The target is a MerR family transcriptional regulator from Clostridium baratii.

Target sequence: MDIKFTVGELAKLHNLSKQTLIFYDKIGLFKPKIIDSNNNYRYYTSEQLEVLDSILILKEIGIPLKEIKTFLEDRNIDSTLELMKKQKKELKKQELQLKLIIRRLTNKIETLENIKIVFILKKLKKNI

Starting binder sequence: GEEEEKEEELRRLLFELLFLLFFFFRSGRILFRAESEYREAGGEDGEERRLIEKYRRHIPIQRRKIRRVIRRIRRVIRR

All structures and outcomes described here are computed predictions, plausible but not verified by measurement.

## Variant 1: R57I

R57, on the binder's second helix, only grazes target I3. With R57I, the design is predicted to bind more loosely than the starting sequence, which serves as the reference until a variant improves on it. The isoleucine does rest against I3, so the contacts leave the loss unexplained.

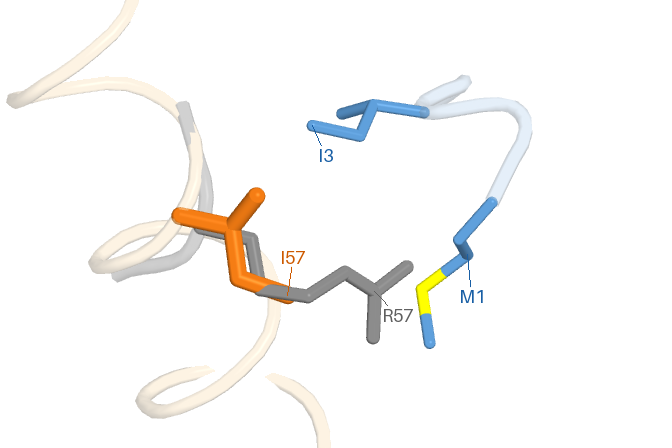
R57I beside target M1 and I3, with the old side chain gray, the new one orange and target residues blue. Here and below, any dashes link polar atoms that lie close in one sampled model; some don't hold up in repeat predictions, and the text doesn't count them.

## Variant 2: R57I and H58Y

R57I now accompanies H58Y, which replaces a second-helix histidine lying against target L49. This variant performs far worse than the reference in the model. No reliable bound arrangement emerges, and the fault could lie with the tyrosine or with the combination.

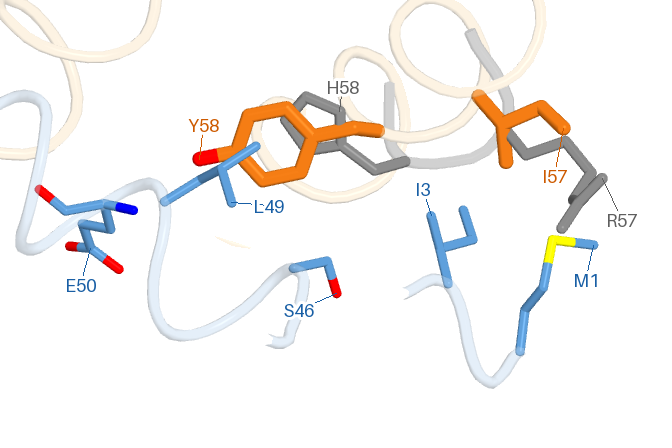
R57I and H58Y near target I3, S46, L49 and E50.

## Variant 3: S27V

S27, on the first helix, makes marginal contact with target D53. S27V appears highly detrimental to predicted binding. The complex cannot be modelled with confidence, perhaps because a branched, nonpolar group fits poorly beside the aspartate.

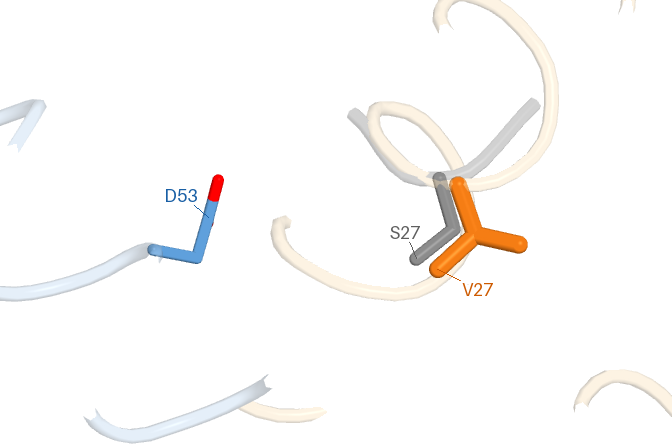
S27V beside target D53.

## Variant 4: F23I

F23, on the first helix, lies against target L49, E50 and D53. With F23I, binding is expected to increase, and this variant becomes the reference. Isoleucine keeps the E50 and D53 contacts, while binder F19 gains target F71 and binder R26 gains target H14 and L56. The smaller side chain may let the helix settle more closely.

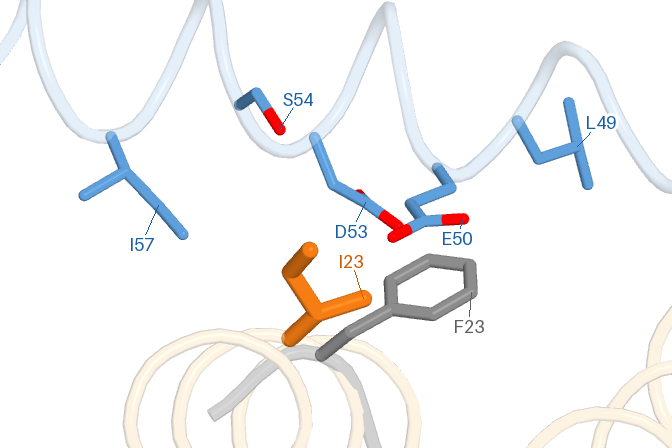
F23I among target L49, E50, D53, S54 and I57.

## Variant 5: R26I and I61N

First-helix R26 forms salt bridges with target D53 and E60, hydrogen-bonds to H14 and lies along L56 and I57. Second-helix I61 skims target I3 and S46. Together, R26I and I61N give a far looser predicted binder, with no dependable placement on the target. Lost polar bonding at position 26 is a plausible cause, although neither change is isolated.

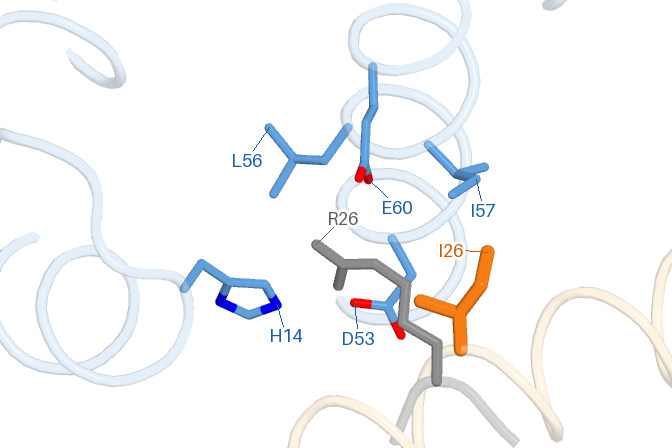
R26I with target H14, D53, L56, I57 and E60.

## Variant 6: L51I and I61L

On the second helix, L51 touches target F5, E9, K12 and L13, whereas I61 is peripheral. The variant carrying L51I and I61L is predicted to perform on par with the reference and is not retained. I51 keeps only E9 and L13, and L61 stays peripheral. A new salt bridge from binder R11 to target D78 may offset both the reduced packing and the approach of binder E47 to the like-charged target E9.

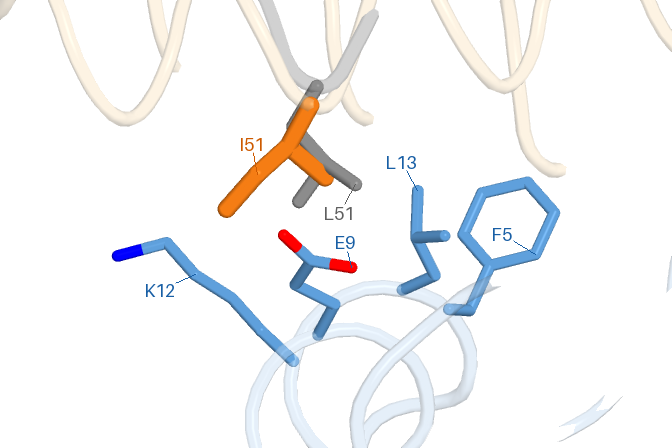
L51I with target F5, E9, K12 and L13.

## Variant 7: I30V and H58Y

First-helix I30 meets target L13 and H14, while binder H58 touches target L49 and hydrogen-bonds to S46. Pairing I30V with H58Y appears beneficial to modelled binding, and both enter the reference. Valine preserves the old contacts. Tyrosine rests against S46 and L49 and hydrogen-bonds to target D53 and the E50 backbone. Its longer reach may explain the gain, but it is not tested alone, and its poor showing beside R57I suggests that context matters.

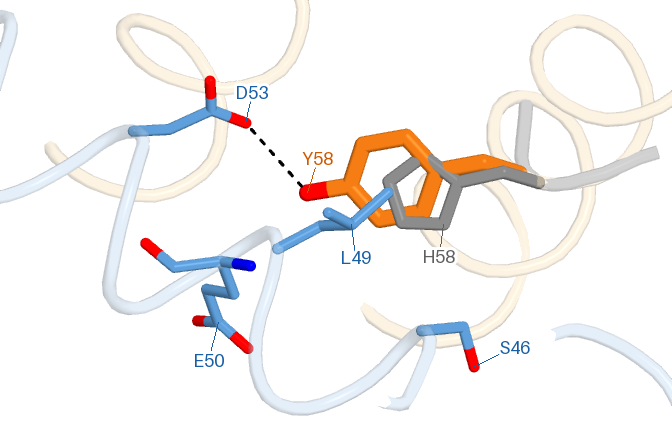
H58Y with target S46, L49, E50 and D53.

## Variant 8: A34V and Y55Q

First-helix A34 scarcely reaches target L13, whereas second-helix Y55 covers F5, L13 and L49. With A34V and Y55Q, binding is expected to fall sharply. Both new residues touch L13, but position 55 loses F5 and L49. Uncovering this hydrophobic patch probably outweighs gains such as a hydrogen bond from binder Q62 to target E50, though the valine may share responsibility.

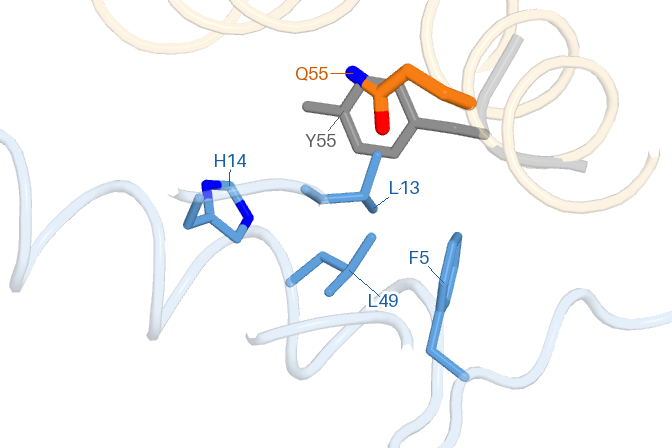
Y55Q with target F5, L13, H14 and L49.

## Variant 9: K65R

K65, on the second helix, forms a salt bridge with target E50. K65R yields a looser predicted binder than the reference. Arginine keeps the bridge, so the contacts do not account for the decline.

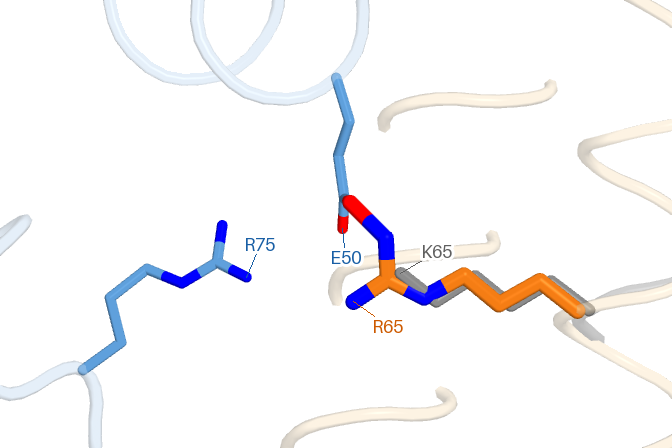
K65R near target E50 and R75.

## Variant 10: R33N and K54W

First-helix R33 brushes target N15. Second-helix K54 lies across target I3 and F5, hydrogen-bonds to the K4 backbone and pairs with E9. The variant with R33N and K54W performs far worse in the model, which finds no convincing complex. Tryptophan cannot reproduce lysine's flexible stem and charged tip, a likely cost, though R33N may contribute.

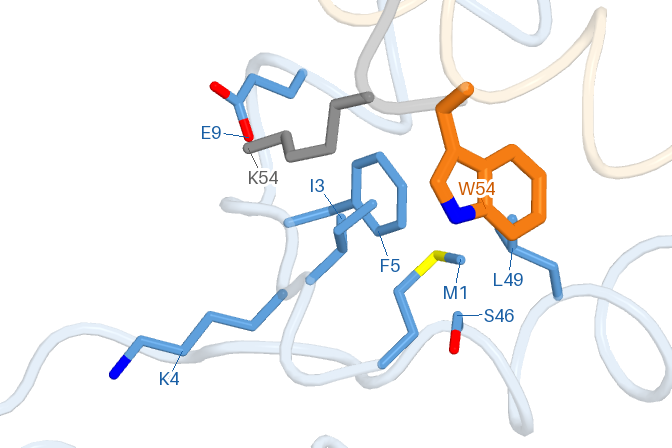
K54W near target I3, K4, F5 and E9.

## Variant 11: R26L

R26L alone replaces the arginine that bonds to target H14, D53 and E60. The change appears severely detrimental to predicted binding, and the binder's placement becomes uncertain. Leucine could suit target L56 and I57, but presumably leaves the adjacent polar groups without a partner.

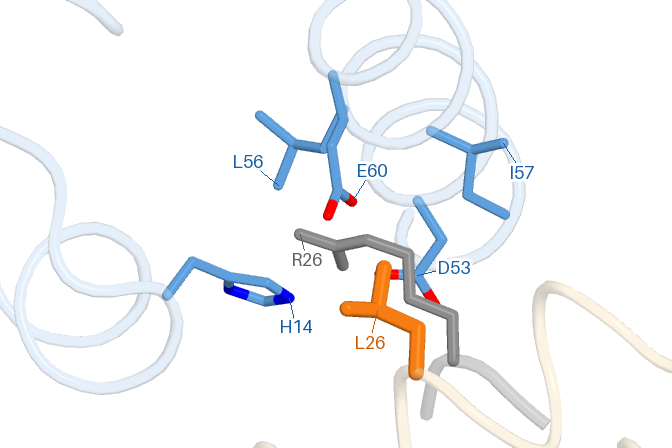
R26L with target H14, D53, L56, I57 and E60.

## Variant 12: R50E

R50E reverses the charge of a second-helix residue that has no persistent target contact. Binding is expected to stay level, and the reference stands. The glutamate also finds no lasting partner, which probably explains the tolerance.

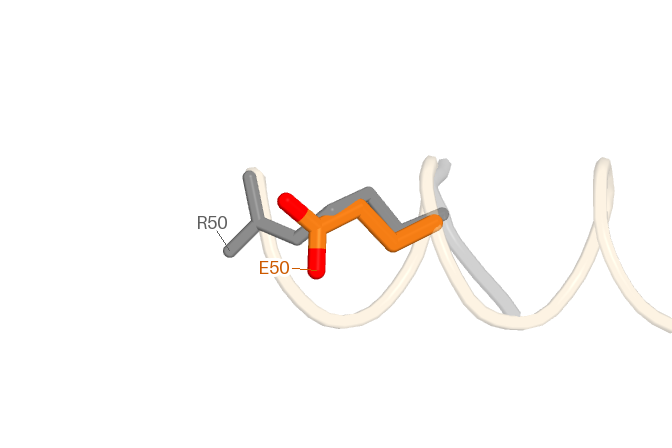
R50E, with no target residue near enough to be drawn.

## Variant 13: L18V and F19W

On the first helix, L18 makes no sustained target contact, while F19 meets target S54, F71 and R75. L18V and F19W produce a far tighter predicted binder, which becomes the reference. V18 remains uninvolved, but W19 nestles among target S54, I57, L58, F71 and M84 and hydrogen-bonds to S54. Binder Y58 also gains packing against target E50. Although the changes are not separated, the contacts suggest that the larger indole fills a hydrophobic pocket while its NH satisfies the serine.

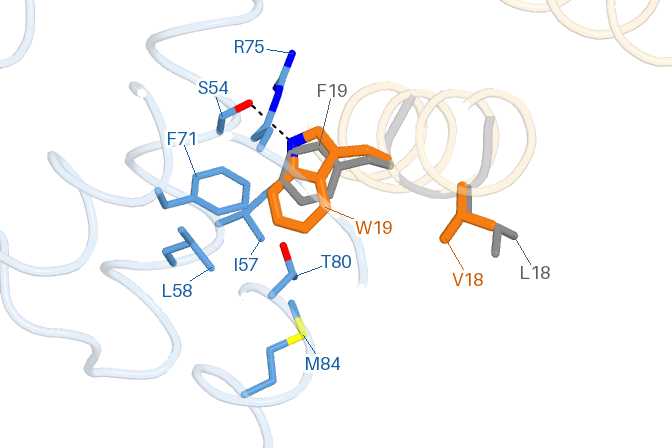
L18V and F19W with target S54, I57, L58, F71 and M84.

## Variant 14: K54F and Y58W

Binder K54 bonds to target E9 and the K4 backbone, and binder Y58 to target D53 and the E50 backbone. The variant combining K54F and Y58W is predicted to perform far worse than the reference. Both new rings find packing partners, but those polar bonds disappear, and binder Y55 loses target F5 and L49. Aromatic bulk seems a poor substitute for these bonds and may also displace Y55.

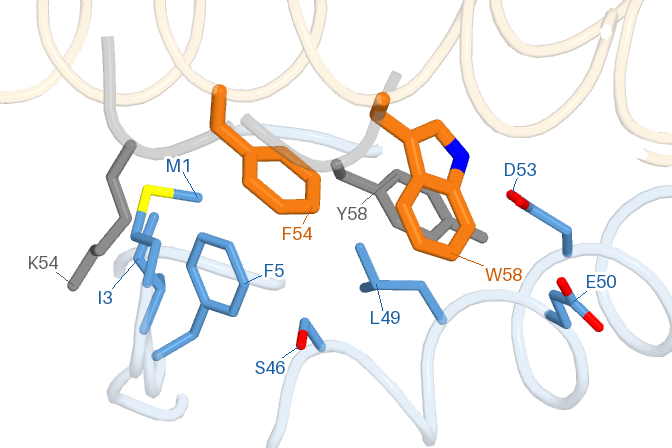
K54F and Y58W near target I3, F5, L49, E50 and D53.

## Variant 15: R26H

R26H shortens the binder side chain that links target H14, D53 and E60. The change appears inconsequential for modelled binding, so the reference keeps arginine. Histidine hydrogen-bonds to D53 and still touches target L56 and I57, while binder R29 takes up a salt bridge with E60. The contrast with leucine suggests that a polar partner for D53 matters more than arginine itself.

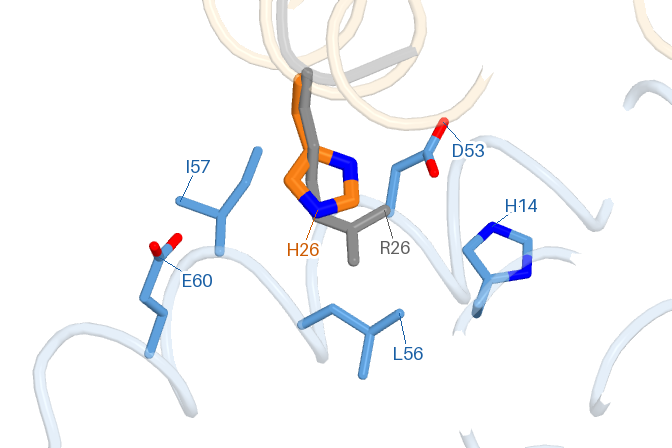
R26H with target H14, D53, L56, I57 and E60.

## Variant 16: W19F and Y55V

Binder W19 occupies the pocket beside target S54, and binder Y55 covers target F5, L13 and L49. With W19F and Y55V, binding is expected to drop steeply, and no trustworthy complex results. Both hydrophobic anchors probably weaken. Since earlier designs dock with F19, that reversal alone is unlikely to explain the result.

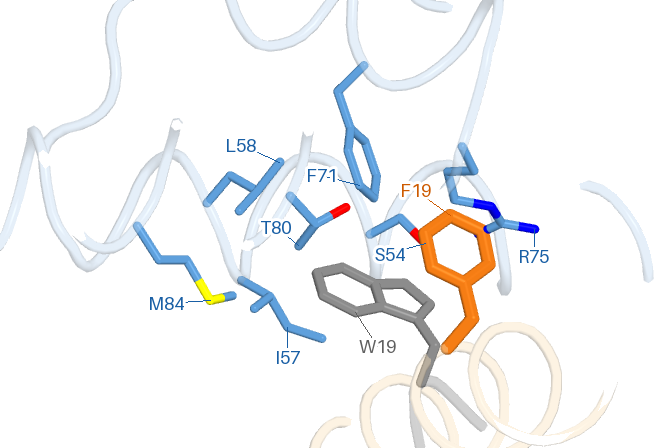
W19F, laid onto the reference's pose, near target S54, I57, L58, F71 and M84.

## The final design and the target's preferences

The best design overall is variant 13, which carries L18V, F19W, F23I, I30V and H58Y and is predicted to bind far better than the starting sequence.

Final binder sequence: GEEEEKEEELRRLLFELVWLLFIFFRSGRVLFRAESEYREAGGEDGEERRLIEKYRRYIPIQRRKIRRVIRRIRRVIRR

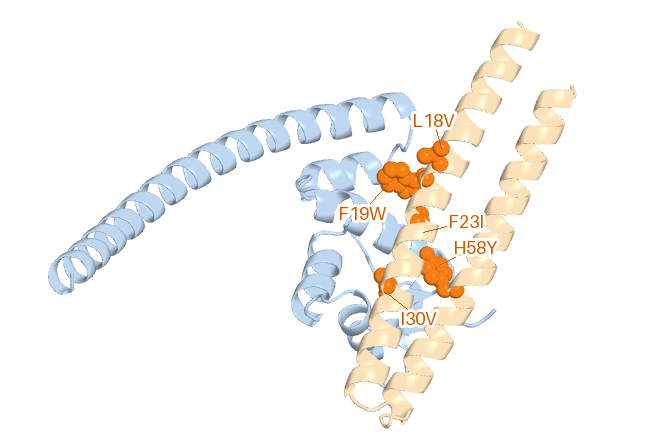
The final complex, with the target pale blue, the binder pale orange and side chains that differ from the start as orange spheres.

On the binder's first helix, the predictions favor tryptophan at 19 for the pocket beside target S54, isoleucine over phenylalanine at 23, and arginine or histidine at 26 to bond with target D53. A compact aliphatic residue at 30 meets target L13 and H14, and F15, never varied, rests on target R75, N76, I77 and T80.

On the second helix, they favor lysine at 54 for target E9 and the K4 backbone, tyrosine at 55 alongside an aliphatic residue at 51 for the patch around target L13, tyrosine at 58 for target D53 and the E50 backbone, and lysine over arginine at 65. The preferences at 19, 30, 51, 54, 55 and 58 are inferred from paired changes.

The predictions argue against purely aliphatic residues at 26, valine at 27 and isoleucine at 57 and, less directly, against aromatic residues at 54, smaller residues at 55 and tryptophan at 58. Overall, they favor added hydrophobic contact where the target's neighboring polar groups keep their partners.